# Fitting a two-helix minibinder to a DUF4783 sheet

A phenylalanine juts from a β-sheet of the target, a DUF4783 domain-containing protein. Hydrophobic side chains and a tyrosine share the surface with it, interspersed with acidic and basic residues. The binder is a 63-residue miniprotein that lays two helices across these strands.

Target sequence: MKTLILIFTLLLYPTQDETMKDIGTAMKAGSSKELIKFCNNTVEIKINGESSNYSRSQAEVILRDFFNKNSPKSFTYIHQGSSPEGLKYTIGRYTHNDGAYRVVMFIKKIGDNYLIDTLNFSQE

Starting binder sequence: SEEEKEKERKLYERFAKLLEKNIKKLEELLKSGKPSGEEAAQIKEWIRLIKEVLKLTKAKIAQ

Here is the predicted structure of the unmutated complex.
Amino acid sequence: MKTLILIFTLLLYPTQDETMKDIGTAMKAGSSKELIKFCNNTVEIKINGESSNYSRSQAEVILRDFFNKNSPKSFTYIHQGSSPEGLKYTIGRYTHNDGAYRVVMFIKKIGDNYLIDTLNFSQE
Amino acid sequence: SEEEKEKERKLYERFAKLLEKNIKKLEELLKSGKPSGEEAAQIKEWIRLIKEVLKLTKAKIAQ
Repeated sequence: MKTLILIFTLLLYPTQDETMKDIGTAMKAGSSKELIKFCNNTVEIKINGESSNYSRSQAEVILRDFFNKNSPKSFTYIHQGSSPEGLKYTIGRYTHNDGAYRVVMFIKKIGDNYLIDTLNFSQE
Repeated sequence: SEEEKEKERKLYERFAKLLEKNIKKLEELLKSGKPSGEEAAQIKEWIRLIKEVLKLTKAKIAQ
């Protein structure tokens, strides 16, 4: 029983992090301008297997194009976890008119802030 | 810097080990037969999702 509880805590424990809530709101709104506020200075964005590292300003352009082509209907977190060293991952489901994306984020603690280090969109 | 890249690499390496350990624990739990059908289905889904995160983590390390 304690081993199962530990695994659930590591795999399913929701963080009480306002950052995760605000990121989810930006995703639901399809707002690249709001989303990049939570990005690291350099963020890796991977869309359907194609990946590059972008500055925040470059990321805004890429995400705006993505949101324009795939207007969000919903975004919901499915799963998340973290390490003691301050690395977090989230898995979410992003729906739009023509389908859905599975969204994986790596979020790194930098000082007192949590910033997106990787944003991965995979078509379901 | 080179030092910052090495710290990030080690961070993701340790994270990959944690994910692998958790996958193994979940797989062992399934083999035990203790989870019911619905519980087992949920655990299989978690394993699939964590394996996807592990794949992305390994890609990050390789950079």

All structures and outcomes here are computational predictions about the interface, not measurements.

The phenylalanine is target F106. In the starting design, binder Y12 reaches it from helix 1, and binder V53 and L56 from helix 2. Salt bridges link binder E8, R14 and E52 to target K108, E85 and R102 respectively, and binder K60 to target E44 and D117. Each candidate mutates the current lead, meaning the best binder so far, which is initially the starting design.

## The helical faces over the sheet

The F15V+E52L+L56P candidate is set against the current lead, and its predicted binding is far inferior. Binder F15 originally rests on target S83, L87 and Y89, binder E52 pairs with target R102, and binder L56 covers target V104, F106 and N120. The mutant cannot be placed reliably on the target. Proline tends to disrupt helices, which makes it a suspect, but this candidate cannot separate the three mutations.

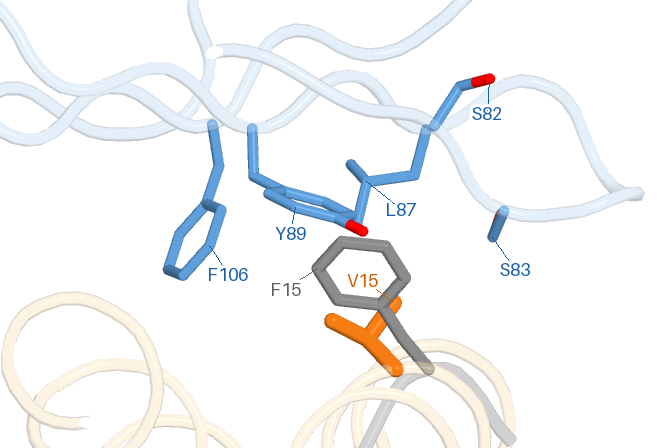
Binder F15V, with the old side chain in gray, the new one in orange, and target S82, S83, L87, Y89 and F106 in blue. Throughout, dashed lines are the polar contacts of just the one model drawn; the discussion ignores those that don't recur across predictions.

If Y12Q+F15Y+E52M is made, the binder is expected to bind much worse. Binder Y12 had lain against target L87 and F106 while hydrogen-bonding to D117, and the mutant has no dependable bound arrangement to compare. Removing that ring, adding a hydroxyl at position 15 and neutralizing the partner of target R102 could each contribute.

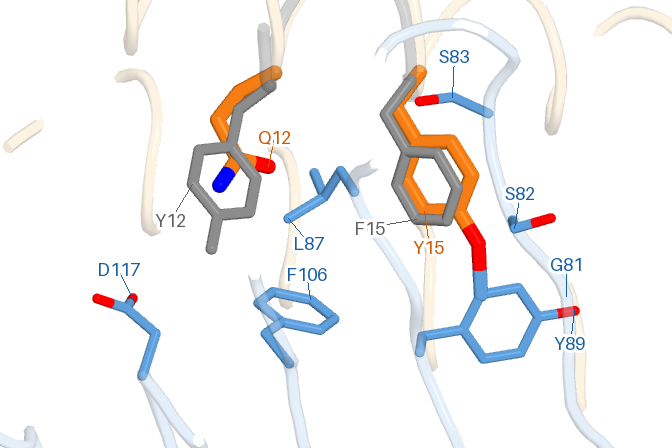
Binder F15Y and Y12Q with target S83, L87, Y89, F106 and D117.

With V53A in place, predicted binding falls sharply. Binder V53 nestles among target Y89, I91 and F106, whereas alanine only grazes Y89, V104 and F106. Losing two methyl groups probably leaves a gap in the hydrophobic center, where close packing is especially valuable.

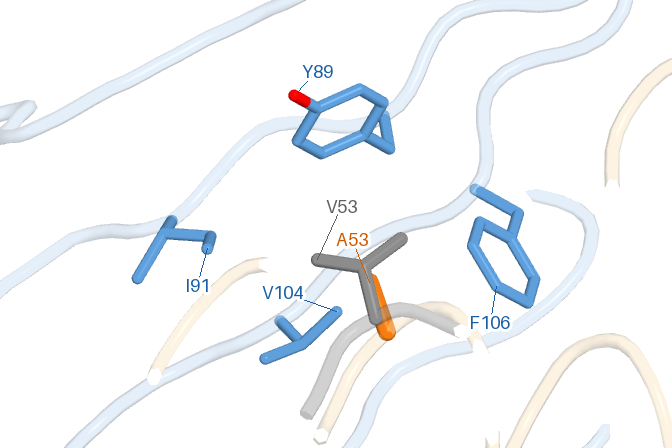
Binder V53A among target Y89, I91, V104 and F106.

## The binder's tail and the patch around target L87

Compared with the current lead, Q63E is predicted to be the inferior binder. The binder's terminal glutamine hydrogen-bonds to target E44. Glutamate has nearly the same shape, but it replaces a hydrogen-bond donor with a negative charge beside another negative charge, so repulsion is a likely cause.

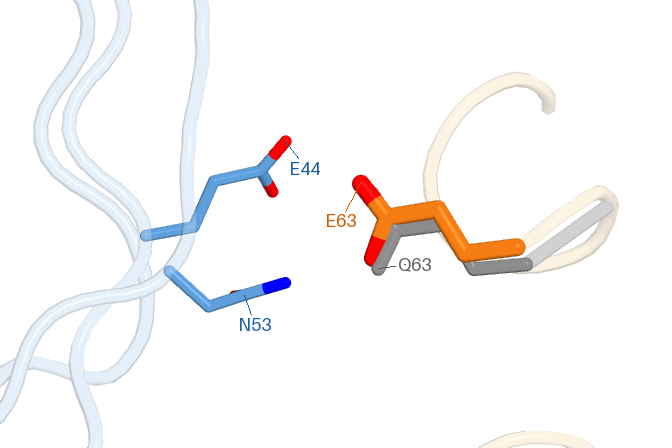
Binder Q63E with target E44 and N53.

Making L11A is expected to weaken binding greatly. Binder L11 lies against target E85, L87 and K108, while alanine keeps just a faint touch on L87. Even charged side chains have greasy carbon stems, and leucine seems long enough to pack against them where alanine falls short.

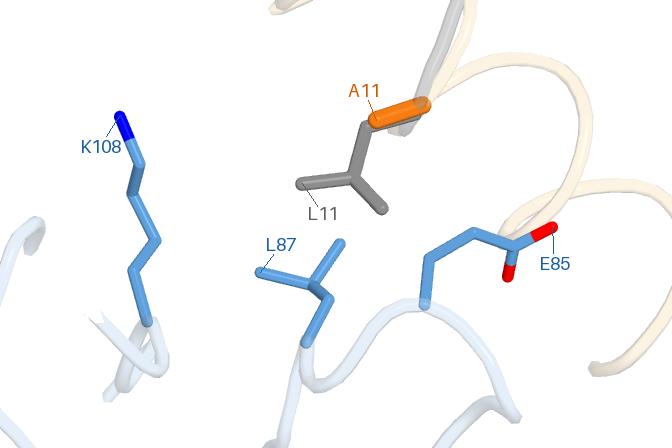
Binder L11A with target E85, L87 and K108.

With F15T in place, modelled binding stays about level. The phenylalanine spans target S83, L87 and Y89, and the much smaller threonine reaches only L87. The ring apparently contributes less than its broad footprint suggests, although removing it brings no gain, and the starting design remains the lead.

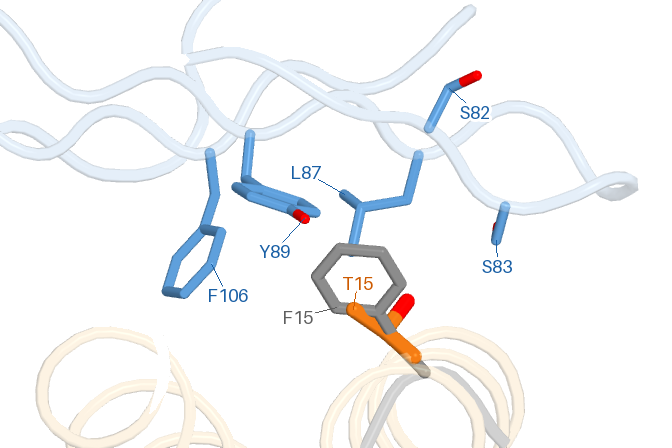
Binder F15T with target S82, S83, L87, Y89 and F106.

## The central strands and their margins

Set against the current lead, L56P alone shows inferior predicted binding. Where leucine covers target V104, F106 and N120, proline retains only F106, and it lacks the backbone NH that a helix uses for hydrogen bonding. Lost packing and helix strain are both plausible causes. Elsewhere, binder L18 and L19 now meet target L11, and binder E39 hydrogen-bonds to the backbone of target M1, without making up the loss.

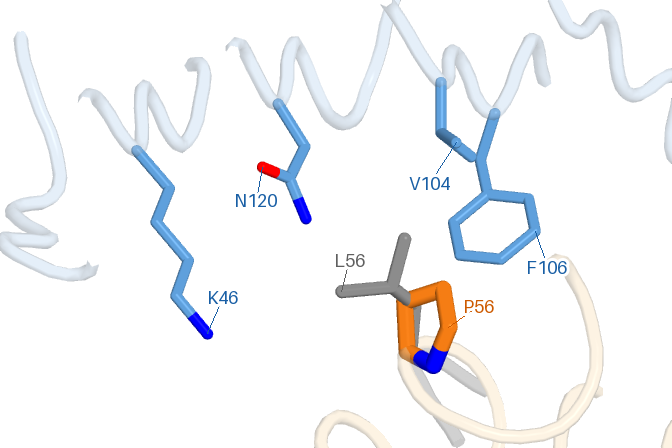
Binder L56P with target K46, V104, F106 and N120.

If L29Y is made, the binder is predicted to bind about equally well. Binder L29 touches L4 near the target's N-terminus, while tyrosine finds no lasting partner. That outlying contact therefore seems dispensable. The mutation is not carried forward.

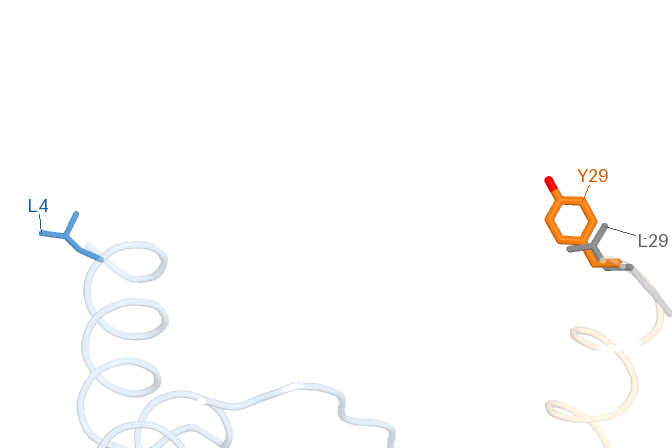
Binder L29Y with target L4.

With K60T in place, computed binding drops steeply. Binder K60 forms salt bridges with target E44 and D117 and a hydrogen bond with T118. Threonine merely brushes target E44 and F106. This acidic patch appears to call for a long, positively charged side chain, and threonine offers neither reach nor charge.

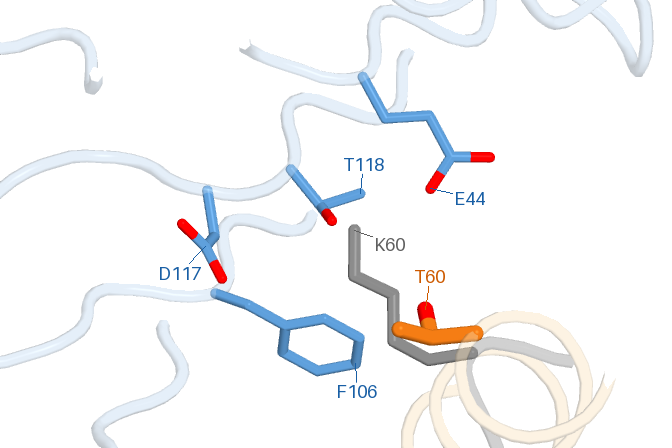
Binder K60T with target E44, F106, D117 and T118.

Tested alone against the current lead, F15V is practically indistinguishable in predicted binding and is not kept. Like threonine, valine holds on to target L87 only. Packing also lapses between binder L11 and target L87, binder L18 and target S83, and binder L49 and target I91; the contacts do not explain why this costs so little. Since neither F15V nor L56P reproduces the first candidate's large loss, E52L or the combination presumably matters there.

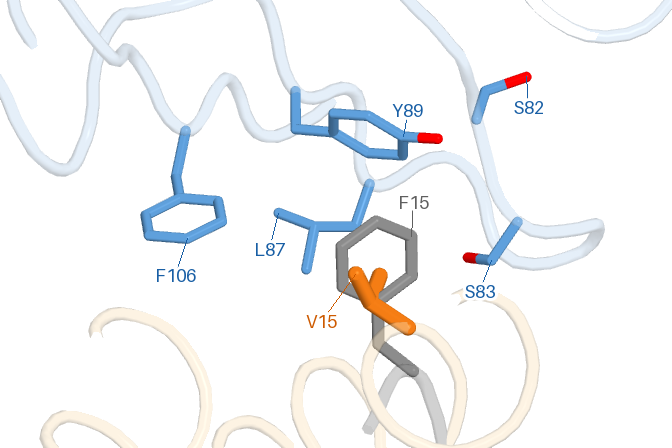
Binder F15V with target S82, S83, L87, Y89 and F106.

If L11R+N22F+L56Y is made, the binder is expected to bind far worse. Both leucines had packed against the target, binder N22 had no stable partner, and the mutant yields no trustworthy placement. Arginine might be repelled by target K108, and tyrosine might crowd target V104 and F106, but no single mutation can be blamed.

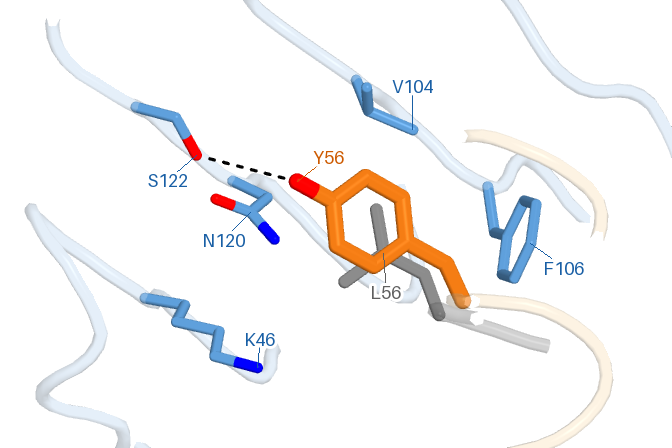
Binder L56Y with target K46, V104, F106, N120 and S122.

## Across the sheet from target H79 to E44

With L26Y in place, predicted binding rises, and this candidate becomes the current lead. Binder L26 makes no consistent target contact, whereas the longer tyrosine just reaches target H79. An aromatic ring bearing a hydroxyl suits histidine, which can both stack and hydrogen-bond, though so light a touch only partly explains the gain.

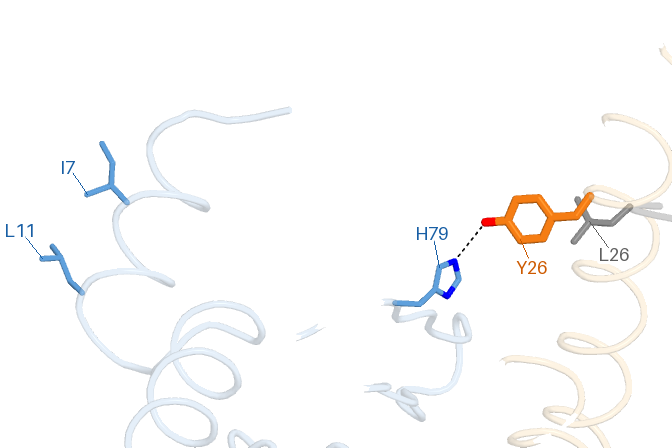
Binder L26Y with target I7, L11 and H79.

The Q63H candidate is compared with this new lead, and its computed binding is inferior. Glutamine's hydrogen bond to target E44 disappears, and histidine settles on nothing in its place. Together with Q63E, this suggests that the bond itself is useful, since binding is predicted to suffer even without an added negative charge.

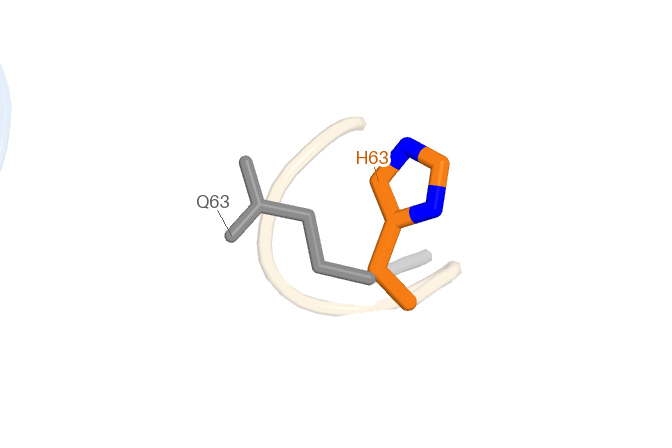
Binder Q63H, with the old binder laid onto the new pose and no target residue near enough to draw.

If L56I is made, the binder is predicted to bind worse. Isoleucine meets the same target residues as leucine, V104, F106 and N120, so the contacts alone do not account for the loss. Branching nearer the backbone may fit the surface less snugly or suit the helix less well.

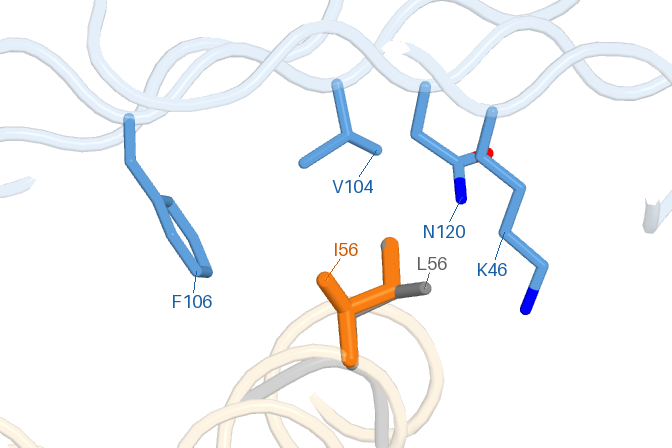
Binder L56I with target K46, V104, F106 and N120.

With F15M in place, modelled binding rises, and the mutation joins L26Y in the current lead. In the preceding lead, binder F15 contacts target S83, L87, Y89 and F106; methionine instead lies along L87, K88 and Y89. A flexible chain may follow this strand better than a rigid ring, while keeping the reach that threonine and valine lack.

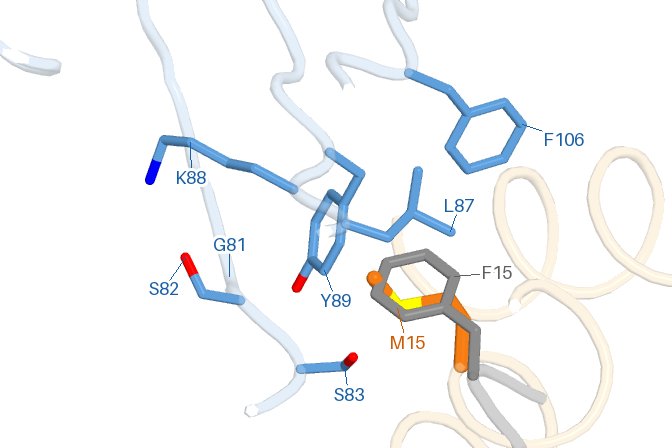
Binder F15M with target S83, L87, K88, Y89 and F106.

## Around target H79, Y89 and R102

Weighed against the current lead, W46Q+E52Y+K60N is far inferior in predicted binding. Binder position 46 trades packing on target H79 for a hydrogen bond to it. Binder Y52 lies against target R102 and V104 and preserves a hydrogen bond to S122, but gives up glutamate's salt bridge to R102. Binder N60 only skims target E44, F106 and T118, without lysine's salt bridges or hydrogen bond.

Meanwhile, binder M15 picks up target S82, and binder V53 loses target V104. The missing charge pairs are a reasonable explanation, consistent with K60T, although none of these mutations is tested alone.

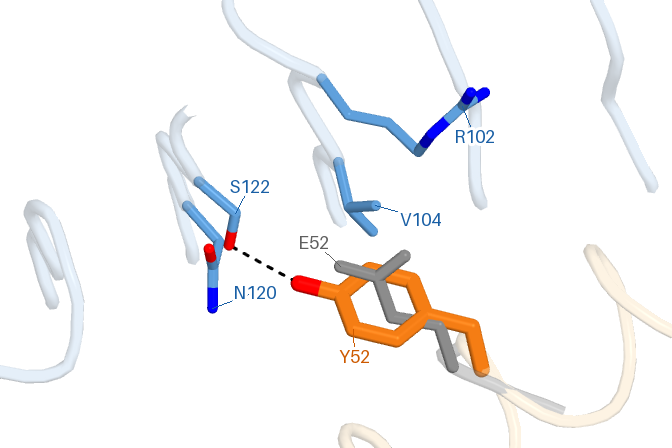
Binder E52Y with target R102, V104, N120 and S122.

If N22D+W46F+T57A is made, the binder is expected to bind better, and all three mutations enter the current lead. Binder D22 rests against target Y89 and hydrogen-bonds to it, where asparagine had no steady contact; a carboxylate is a good acceptor for a tyrosine hydroxyl. Binder F46 keeps tryptophan's contact with target H79 using a smaller ring. Binder A57 sits against target F106, which threonine hardly touched, perhaps because a small residue lets the helix approach.

The effects spread along helix 1. Binder Y12 gains packing on target D117 and a hydrogen bond to T118 but leaves L87, and binder M15 reaches target F106. Binder E8 loses its salt bridge to target K108, and binder R14 its packing on target E85. The credit belongs to the set as a whole.

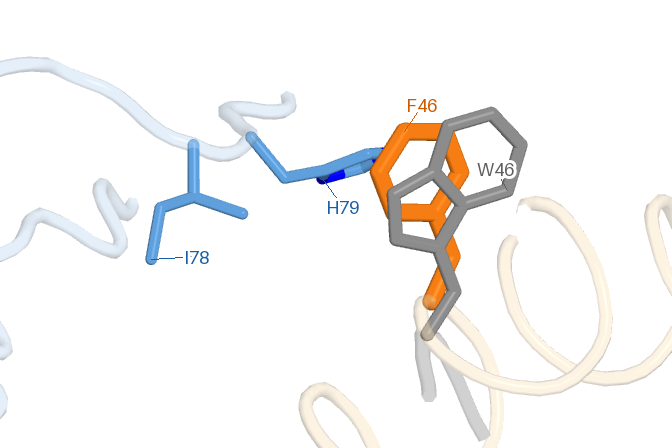
Binder W46F with target I78 and H79.

With D22N+I50Y+E52Q in place, predicted binding falls a long way, so the lead is unchanged. Binder N22 lets go of target Y89, and binder Q52 reduces the salt bridge with target R102 to a hydrogen bond. Binder Y50 keeps isoleucine's packing on target H79 and adds a hydrogen bond.

Binder E8, L11 and Y12 regain target K108, E85 and L87 respectively, while binder Y12, M15 and L18 lose packing on target D117, F106 and S82. Neutralizing the two carboxylates may be costly, or the bulkier residue at position 50 may shift the helices; these causes cannot be separated.

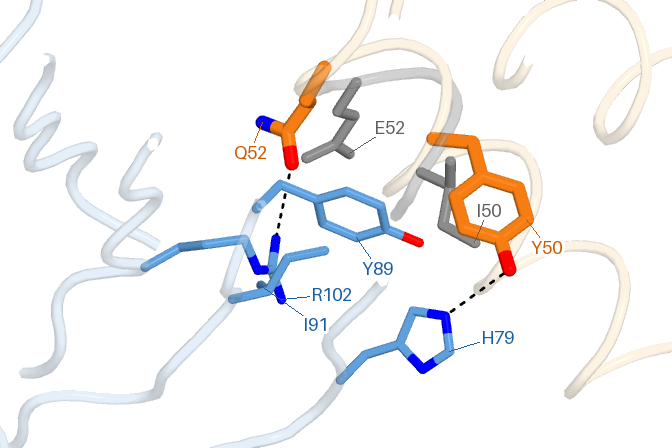
Binder I50Y and E52Q with target H79, Y89, I91 and R102.

## The whole interface

The best design overall carries F15M+N22D+L26Y+W46F+T57A. It is predicted to bind far better than the starting design, and its interface is modelled with confidence.

Final binder sequence: SEEEKEKERKLYERMAKLLEKDIKKYEELLKSGKPSGEEAAQIKEFIRLIKEVLKLAKAKIAQ

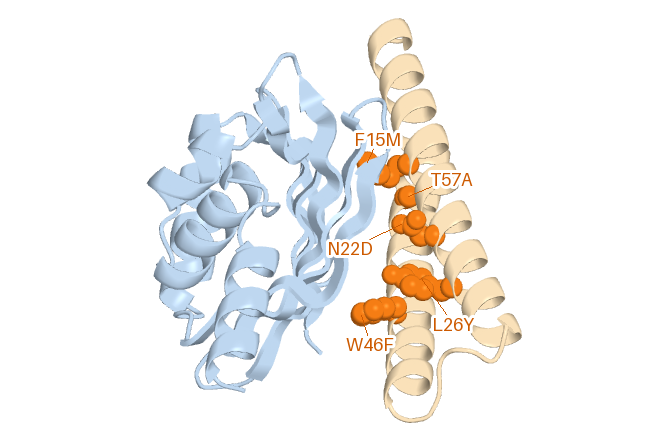
The final complex, with the target in pale blue, the binder in pale orange and the side chains that differ from the start as orange spheres.

The predictions favor a closely fitted hydrophobic center over target I91, V104 and F106, with valine at binder position 53 and leucine at 56. Binder Y12 and A57 also meet target F106, though neither is tested alone. Along helix 1, leucine is preferred to alanine at 11, beside target K108, and flexible methionine does best of the residues tried at 15.

Around that center, the predictions favor complementary polar groups, notably lysine at binder position 60 and glutamine at 63 near target E44. Binder E52 opposite target R102 and binder D22 opposite target Y89 also appear useful, on the evidence of combined mutations. Tyrosine is favored at binder position 26, and in the final complex it hydrogen-bonds to target H79 and packs around it with binder F46 and I50.

The changes to avoid, according to these predictions, are shrinking binder positions 11 or 53 to alanine, putting proline or isoleucine at 56, replacing the lysine at 60 with a short neutral residue, and bringing a negative charge up to target E44.